The target is a peptidase A2 domain-containing protein from the Terrabacteria group, possibly just one domain of it.

Target sequence: MGTFRQHIEVGSSEAGPFAPVEALVDTGATYTLLPRAVVAPLGVRPREREEFILAGGRMVEREIAIVVVRLDGRTRPTVCVIDDVAPNALLGTVTLEGFGLAVDPVNRRLIPAPKYLA

Starting design, a 66-residue helical minibinder: SREEEDRKIAEALEEPLRAYLEELKERGELTEEVAEQYRRLADFAERIGFPDIAEVYRRVLEEALR

Structure prediction before any mutation:
Amino acid sequence: MGTFRQHIEVGSSEAGPFAPVEALVDTGATYTLLPRAVVAPLGVRPREREEFILAGGRMVEREIAIVVVRLDGRTRPTVCVIDDVAPNALLGTVTLEGFGLAVDPVNRRLIPAPKYLA
Amino acid sequence: SREEEDRKIAEALEEPLRAYLEELKERGELTEEVAEQYRRLADFAERIGFPDIAEVYRRVLEEALR
Repeated sequence: MGTFRQHIEVGSSEAGPFAPVEALVDTGATYTLLPRAVVAPLGVRPREREEFILAGGRMVEREIAIVVVRLDGRTRPTVCVIDDVAPNALLGTVTLEGFGLAVDPVNRRLIPAPKYLA
Repeated sequence: SREEEDRKIAEALEEPLRAYLEELKERGELTEEVAEQYRRLADFAERIGFPDIAEVYRRVLEEALR
């Protein structure tokens, strides 16, 4: 499945401020990744550190935070991983499911998806 | 409107961004790699129609690099 770019806005609270960021939509990613350059000035505080396995099996430790994402005319909180390397975000499945969105791989866009309770 | 949102976000972002970059500078962490991230963020903001945000990124970064 191909990836595509999506404009989102992120903030530390629903009151804002929100900063625009380009996110690569990637259904292979569980967690949304956000650049520290974007979120730290907004006052996003890391909540904890977690170990992750990179492609190739190497282990890394990353900080996890809660941010607010504005997308599709709505604003919702999401778990994210803070990334020090890339200037662009990844929009992961946890966030997409929270917005009730799925990927249309043919048209390379986000579309509504049914929400299942359980 | 997009223009109103651009101005409001830019106004709200400037001081927190300045404080954060000063903090990085004091810790020796305002590297060229970090600077390039902000230049790319500014370019993106300008490309999608948020020139005031782009200007804040660029201006505050330049101030911090001096």

The site on the target combines a largely nonpolar helical patch (A37, V38, A40, P41), a strand surface (H7, E9, P20, V21, E22, R70), and loops around P17 and P87. Nothing here has been made or measured; all structures and outcomes are computed.

## Step 1: E5R+I48Q

The binder's E5, in helix 1, forms a salt bridge with target R70 near target E9, while I48, in helix 2, rests against target H7 and P20. With E5R+I48Q, predicted binding deteriorates sharply from the start, which remains the working design. The variant cannot be placed reliably. Arginine may repel R70, but the two effects are not separated.

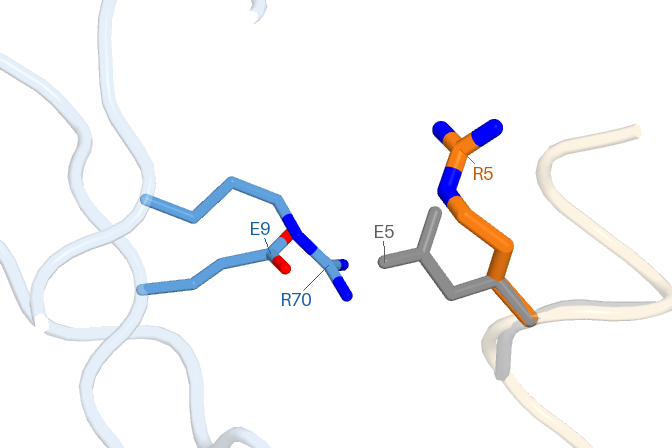
E5R laid onto the earlier pose, with the old side chain gray, the new one orange, and target E9 and R70 blue. Throughout, dashed lines are the polar contacts of just the one model drawn; the text follows the consensus of the predictions, so the two can differ.

## Step 2: L17I

Binder L17, in helix 1, leans on target P41. Against the working design, L17I is predicted to make a far better binder, and it is carried forward. Isoleucine still meets P41, now joined by binder P16. Binder Q37 gains a backbone hydrogen bond to target A86 and loses one to D84, while binder I9 eases off target F18. The β-branched side chain may subtly reseat the helix.

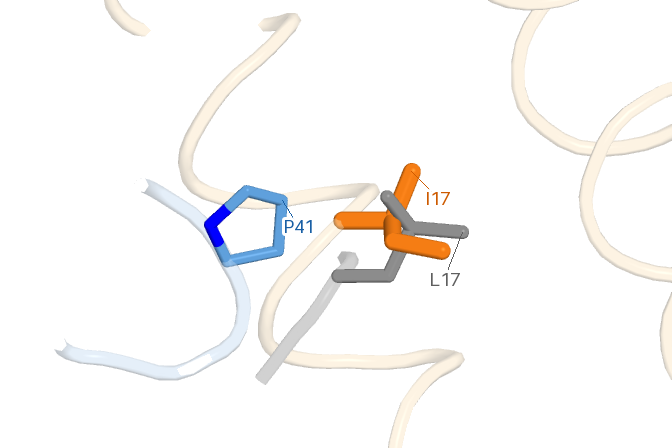
L17I beside target P41.

## Step 3: E5Q

Binder E5 still pairs with target R70, close to the like charge of E9. E5Q greatly lowers predicted affinity, leaving no dependable binding mode. Glutamine has similar reach but is neutral, so the salt bridge probably outweighs any repulsion from E9.

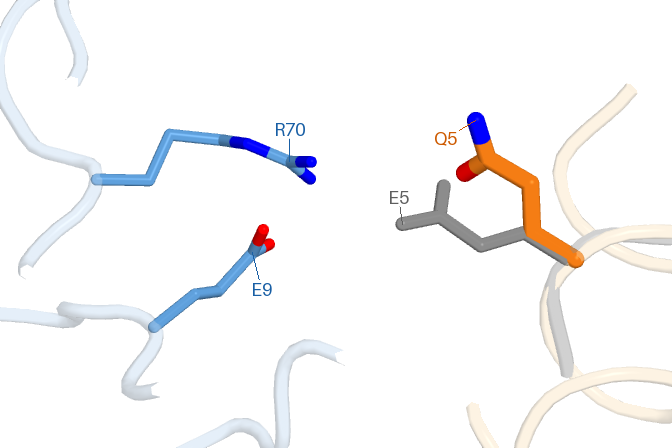
E5Q laid onto the earlier pose, near target E9 and R70.

## Step 4: Y38F

Binder Y38, in helix 2, lies against target A37 and hydrogen-bonds to its backbone. For Y38F, the modelled interface binds worse than the working design's. The ring keeps its contact, and binder E33 and Q37 pick up target V85 and D84 respectively, but these gains apparently cannot replace the hydroxyl's bond.

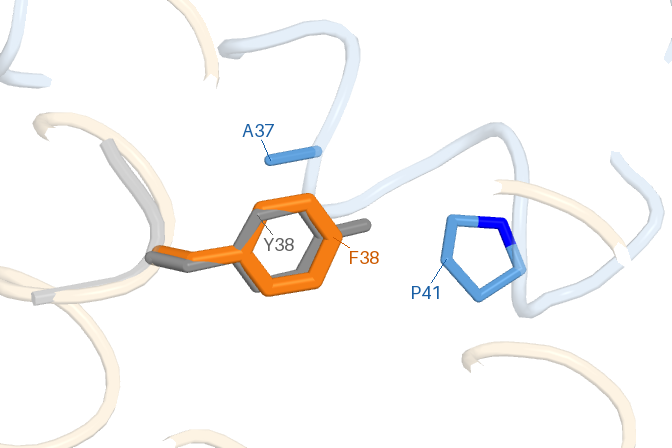
Y38F with target A37 and P41.

## Step 5: Q37S

Binder Q37, in helix 2, touches target A37 and hydrogen-bonds to the backbone of A86. With Q37S, computed binding falls far below the working design's. Serine only grazes target A37, A86 and P87, and is probably too short to bond to the loop.

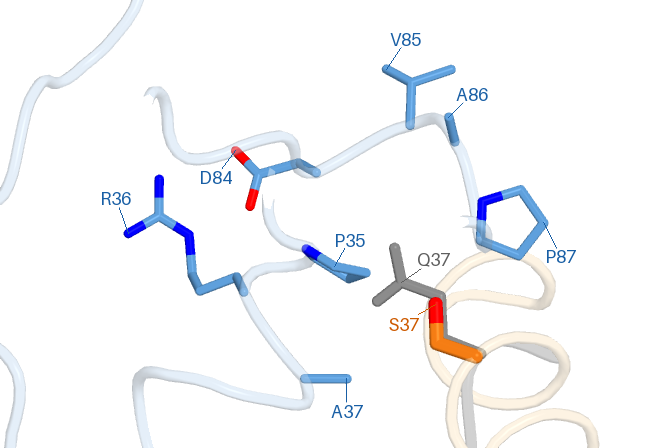
Q37S among target A37, A86, P87 and their neighbours.

## Step 6: E5Q+L41N

Binder E5 pairs with target R70, and L41, in helix 2, covers target A37 and V38. Against the working design, E5Q+L41N is predicted to give a far poorer binder. No convincing complex emerges. Asparagine seems ill suited to a nonpolar patch, but E5Q alone is already very damaging, so the cost of L41N is unknown.

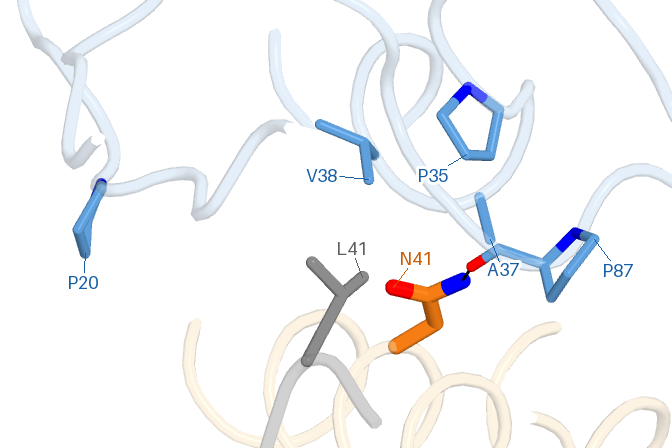
L41N with target A37, V38 and nearby residues.

## Step 7: L13R

Binder L13, in helix 1, only brushes target P17, A19 and L42. L13R lowers expected affinity steeply, and the binder's placement becomes uncertain. Such light contacts hardly explain this; perhaps a charge is unwelcome in these nonpolar surroundings, or leucine supports the binder's own fold.

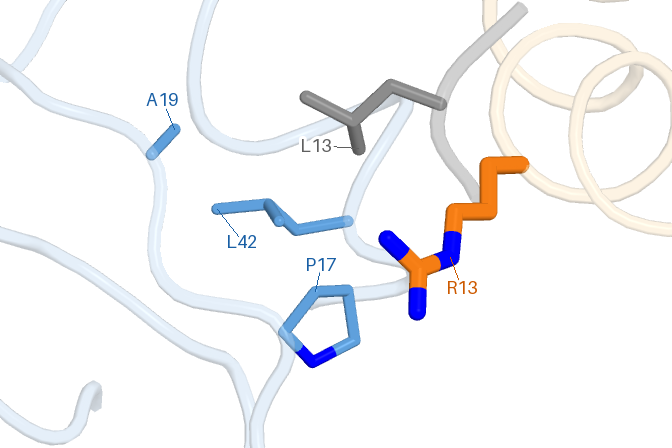
L13R laid onto the earlier pose, near target P17, A19 and L42.

## Step 8: P16W+Y38I

Binder P16, in helix 1, sits against target P41, and Y38 both touches and hydrogen-bonds to target A37. For P16W+Y38I, the interface is predicted to bind far worse, with no trustworthy arrangement. Isoleucine cannot supply tyrosine's hydrogen bond, and tryptophan may crowd the target helix; either or both could be responsible.

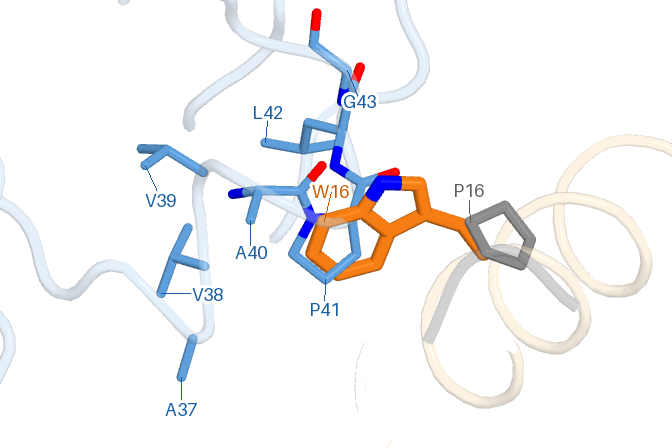
P16W laid onto the earlier pose, beside target residues A37 through G43.

## Step 9: E5D

The carboxylate of binder E5 reaches target R70, beside E9. With E5D, predicted binding deteriorates versus the working design. Aspartate holds no consistent contact with the target. It keeps the charge but is one methylene shorter, which suggests that reach matters too.

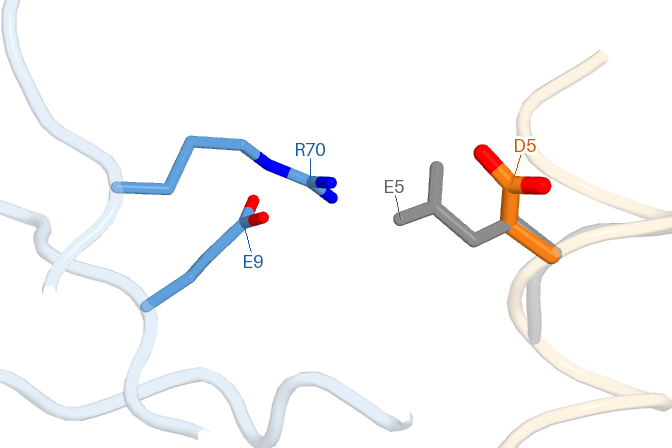
E5D with target E9 and R70.

## Step 10: E5T

This substitution again replaces the binder glutamate paired with target R70. Against the working design, E5T is predicted to leave a much poorer binder. Its position on the target is unresolved, plausibly because threonine has neither the charge nor the length for the bridge.

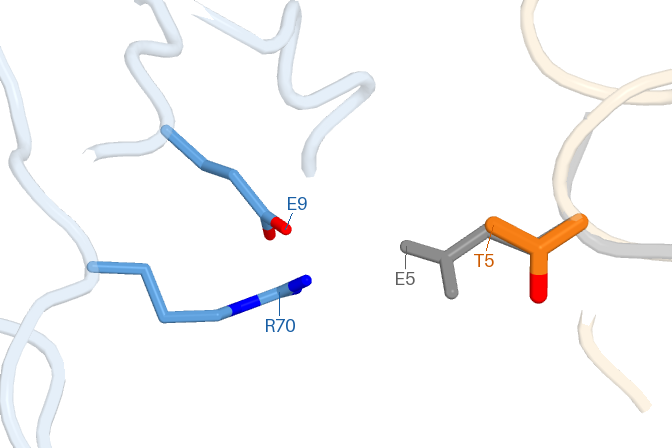
E5T laid onto the earlier pose, near target E9 and R70.

## Step 11: Y20S+F44V

Binder Y20, in helix 1, covers target R36, A40 and P41, while F44, in helix 2, spans target H7, P20, V21 and E22. Y20S+F44V sharply reduces computed affinity and yields no reliable complex. Removing both rings probably strips packing from two patches, though their shares cannot be separated.

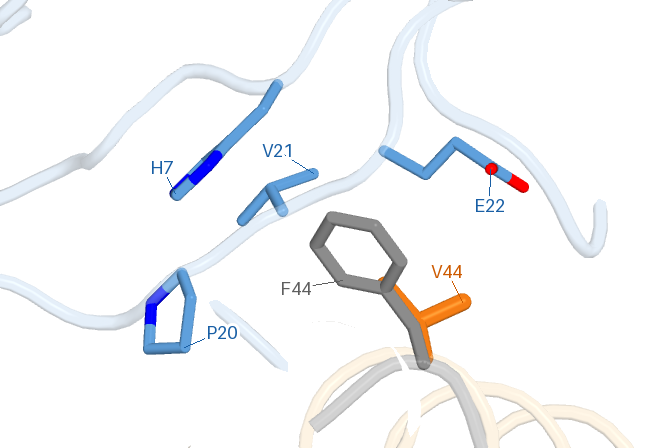
F44V laid onto the earlier pose, over target H7, P20, V21 and E22.

## Step 12: L13K

Binder L13 lies just within reach of target P17, A19 and L42. For L13K, the modelled interface binds far worse, and no clear placement is found. Lysine echoes arginine, strengthening the inference that a long, positive side chain does not suit this position.

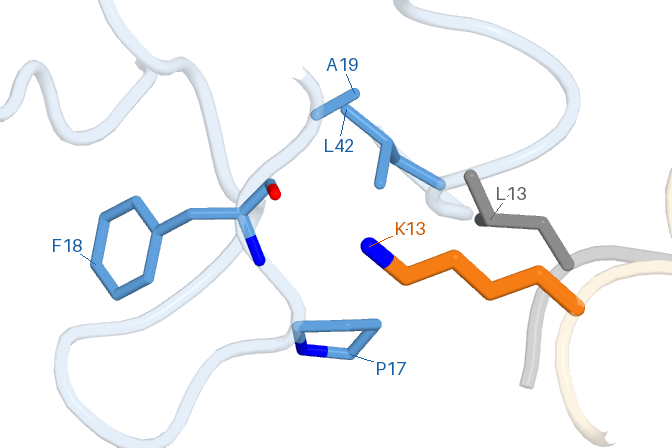
L13K laid onto the earlier pose, near target P17, F18, A19 and L42.

## Step 13: I53Y

Binder I53, in helix 3, contacts target P20. With I53Y, predicted binding drops far below the working design's. The variant has no well-defined binding mode, perhaps because the larger ring does not fit the space isoleucine fills.

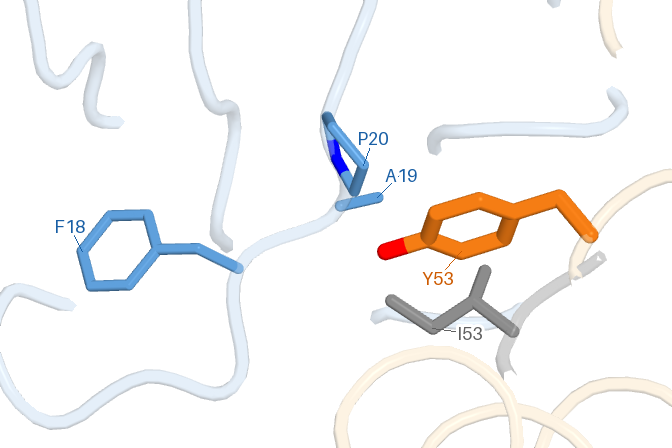
I53Y with target F18, A19 and P20.

## Step 14: I9N+I48Q

Binder I9, in helix 1, now only skims target F18, and I48 rests on target H7 and P20. I9N+I48Q is predicted to make a better binder than the working design, and both substitutions are carried forward with L17I.

Binder N9 nestles against target P17 and F18 and hydrogen-bonds to the F18 backbone, while Q48 touches and hydrogen-bonds to target H7. Binder L13 settles onto target P17, though binder R40 and L41 lose their packing with target P87 and A37 respectively. The amides plausibly help by satisfying polar groups that isoleucine cannot, but neither earns the credit alone. In hindsight, E5R is the likelier culprit in step 1.

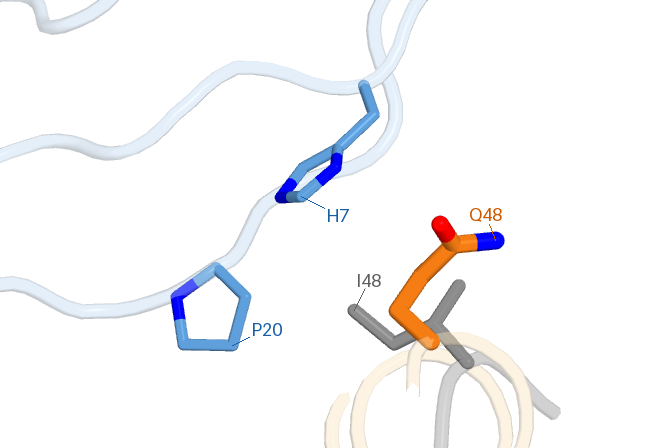
I48Q with target H7 and P20.

## Step 15: I17H+Y38F

Binder I17 meets target P41, and Y38 holds target A37 through packing and a backbone hydrogen bond. I17H+Y38F greatly lowers predicted affinity relative to the new working design. Both replacements keep their packing partners, but the hydrogen bond disappears and binder P16 leaves P41. Binder Y20 and Q37 gain contacts with target A37 and P35 respectively. Y38F alone costs less in step 4, so histidine may add harm, although the background differs.

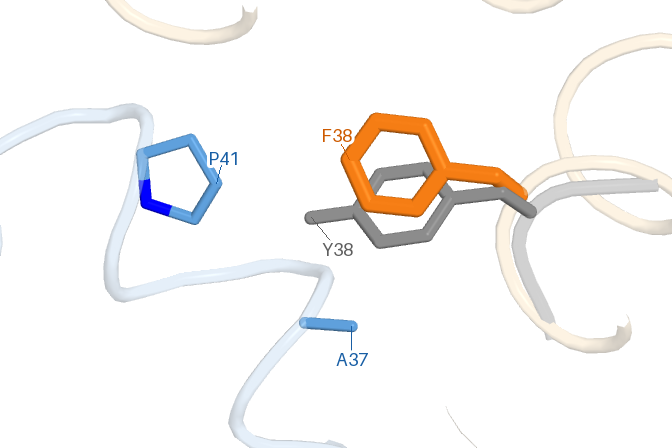
Y38F beside target A37 and P41.

## Step 16: N9Y

Binder N9 lies against target P17 and F18, bonded to the latter's backbone. For N9Y, the interface is expected to bind far worse, and the binder cannot be positioned with confidence. Tyrosine is probably too bulky to reproduce the small amide's approach to the loop.

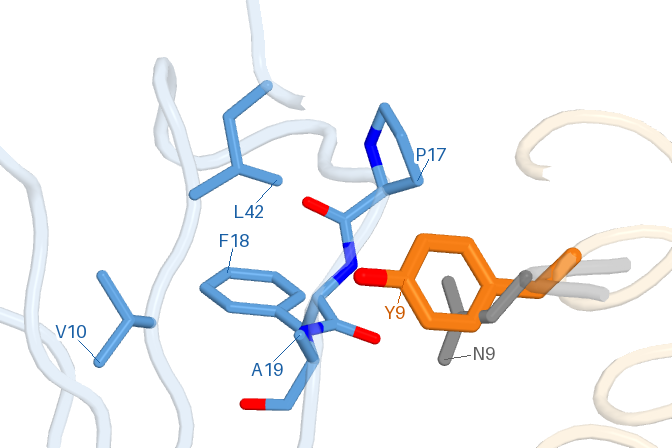
N9Y laid onto the earlier pose, near target V10, P17, F18, A19 and L42.

## Step 17: Q37E+F44K

Binder Q37 touches target A37 and bonds to the A86 backbone, while F44 covers target H7, P20, V21 and E22. With Q37E+F44K, computed binding deteriorates severely versus the working design. Glutamate keeps the A37 contact but loses the bond, likely for want of a donor. Lysine merely brushes target E22, P87 and N88, and binder L41 regains target A37. Both the lost bond and the lost aromatic packing could contribute.

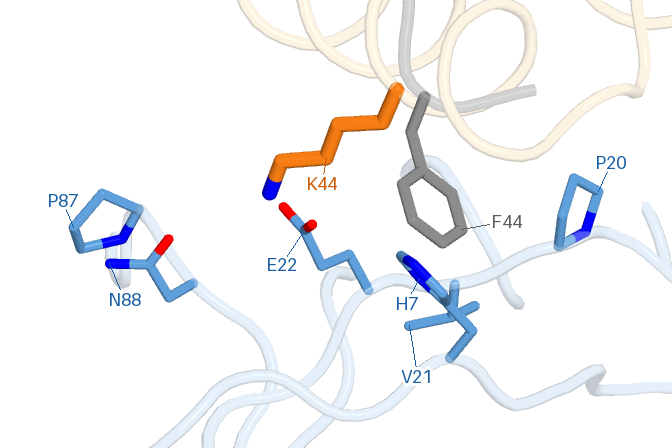
F44K among target H7, P20, V21, E22, P87 and N88.

## What this target wants

The best design is L17I+I9N+I48Q, predicted to bind far better than the start, with a confidently modelled interface.

Final sequence: SREEEDRKNAEALEEPIRAYLEELKERGELTEEVAEQYRRLADFAERQGFPDIAEVYRRVLEEALR

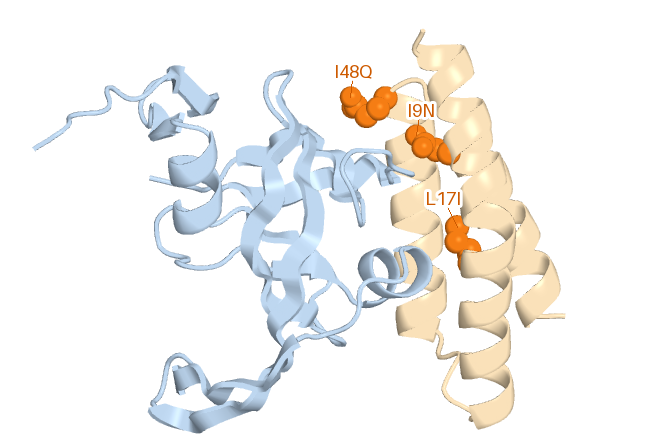
The final complex, with the target pale blue, the binder pale orange, and side chains that differ from the start as orange spheres.

On the target's helical patch, the predictions favor nonpolar packing with a polar anchor: isoleucine over leucine at binder position 17, alongside P16 against target P41, and tyrosine at 38 bonding to the target A37 backbone. Over target P20, they prefer isoleucine to tyrosine at 53. Binder Y20, L41 and F44 supply further hydrophobic contact, though their replacements appear only in pairs.

Around this packing, they favor polar side chains of matching length: glutamate at 5 for target R70, glutamine at 37 for the target A86 backbone, and, taken together, asparagine at 9 and glutamine at 48 for target F18 and H7. They disfavor shortening or neutralizing binder E5, shortening Q37, removing the Y38 hydroxyl, placing a positive charge at 13, and putting a bulky tyrosine at 9 or 53.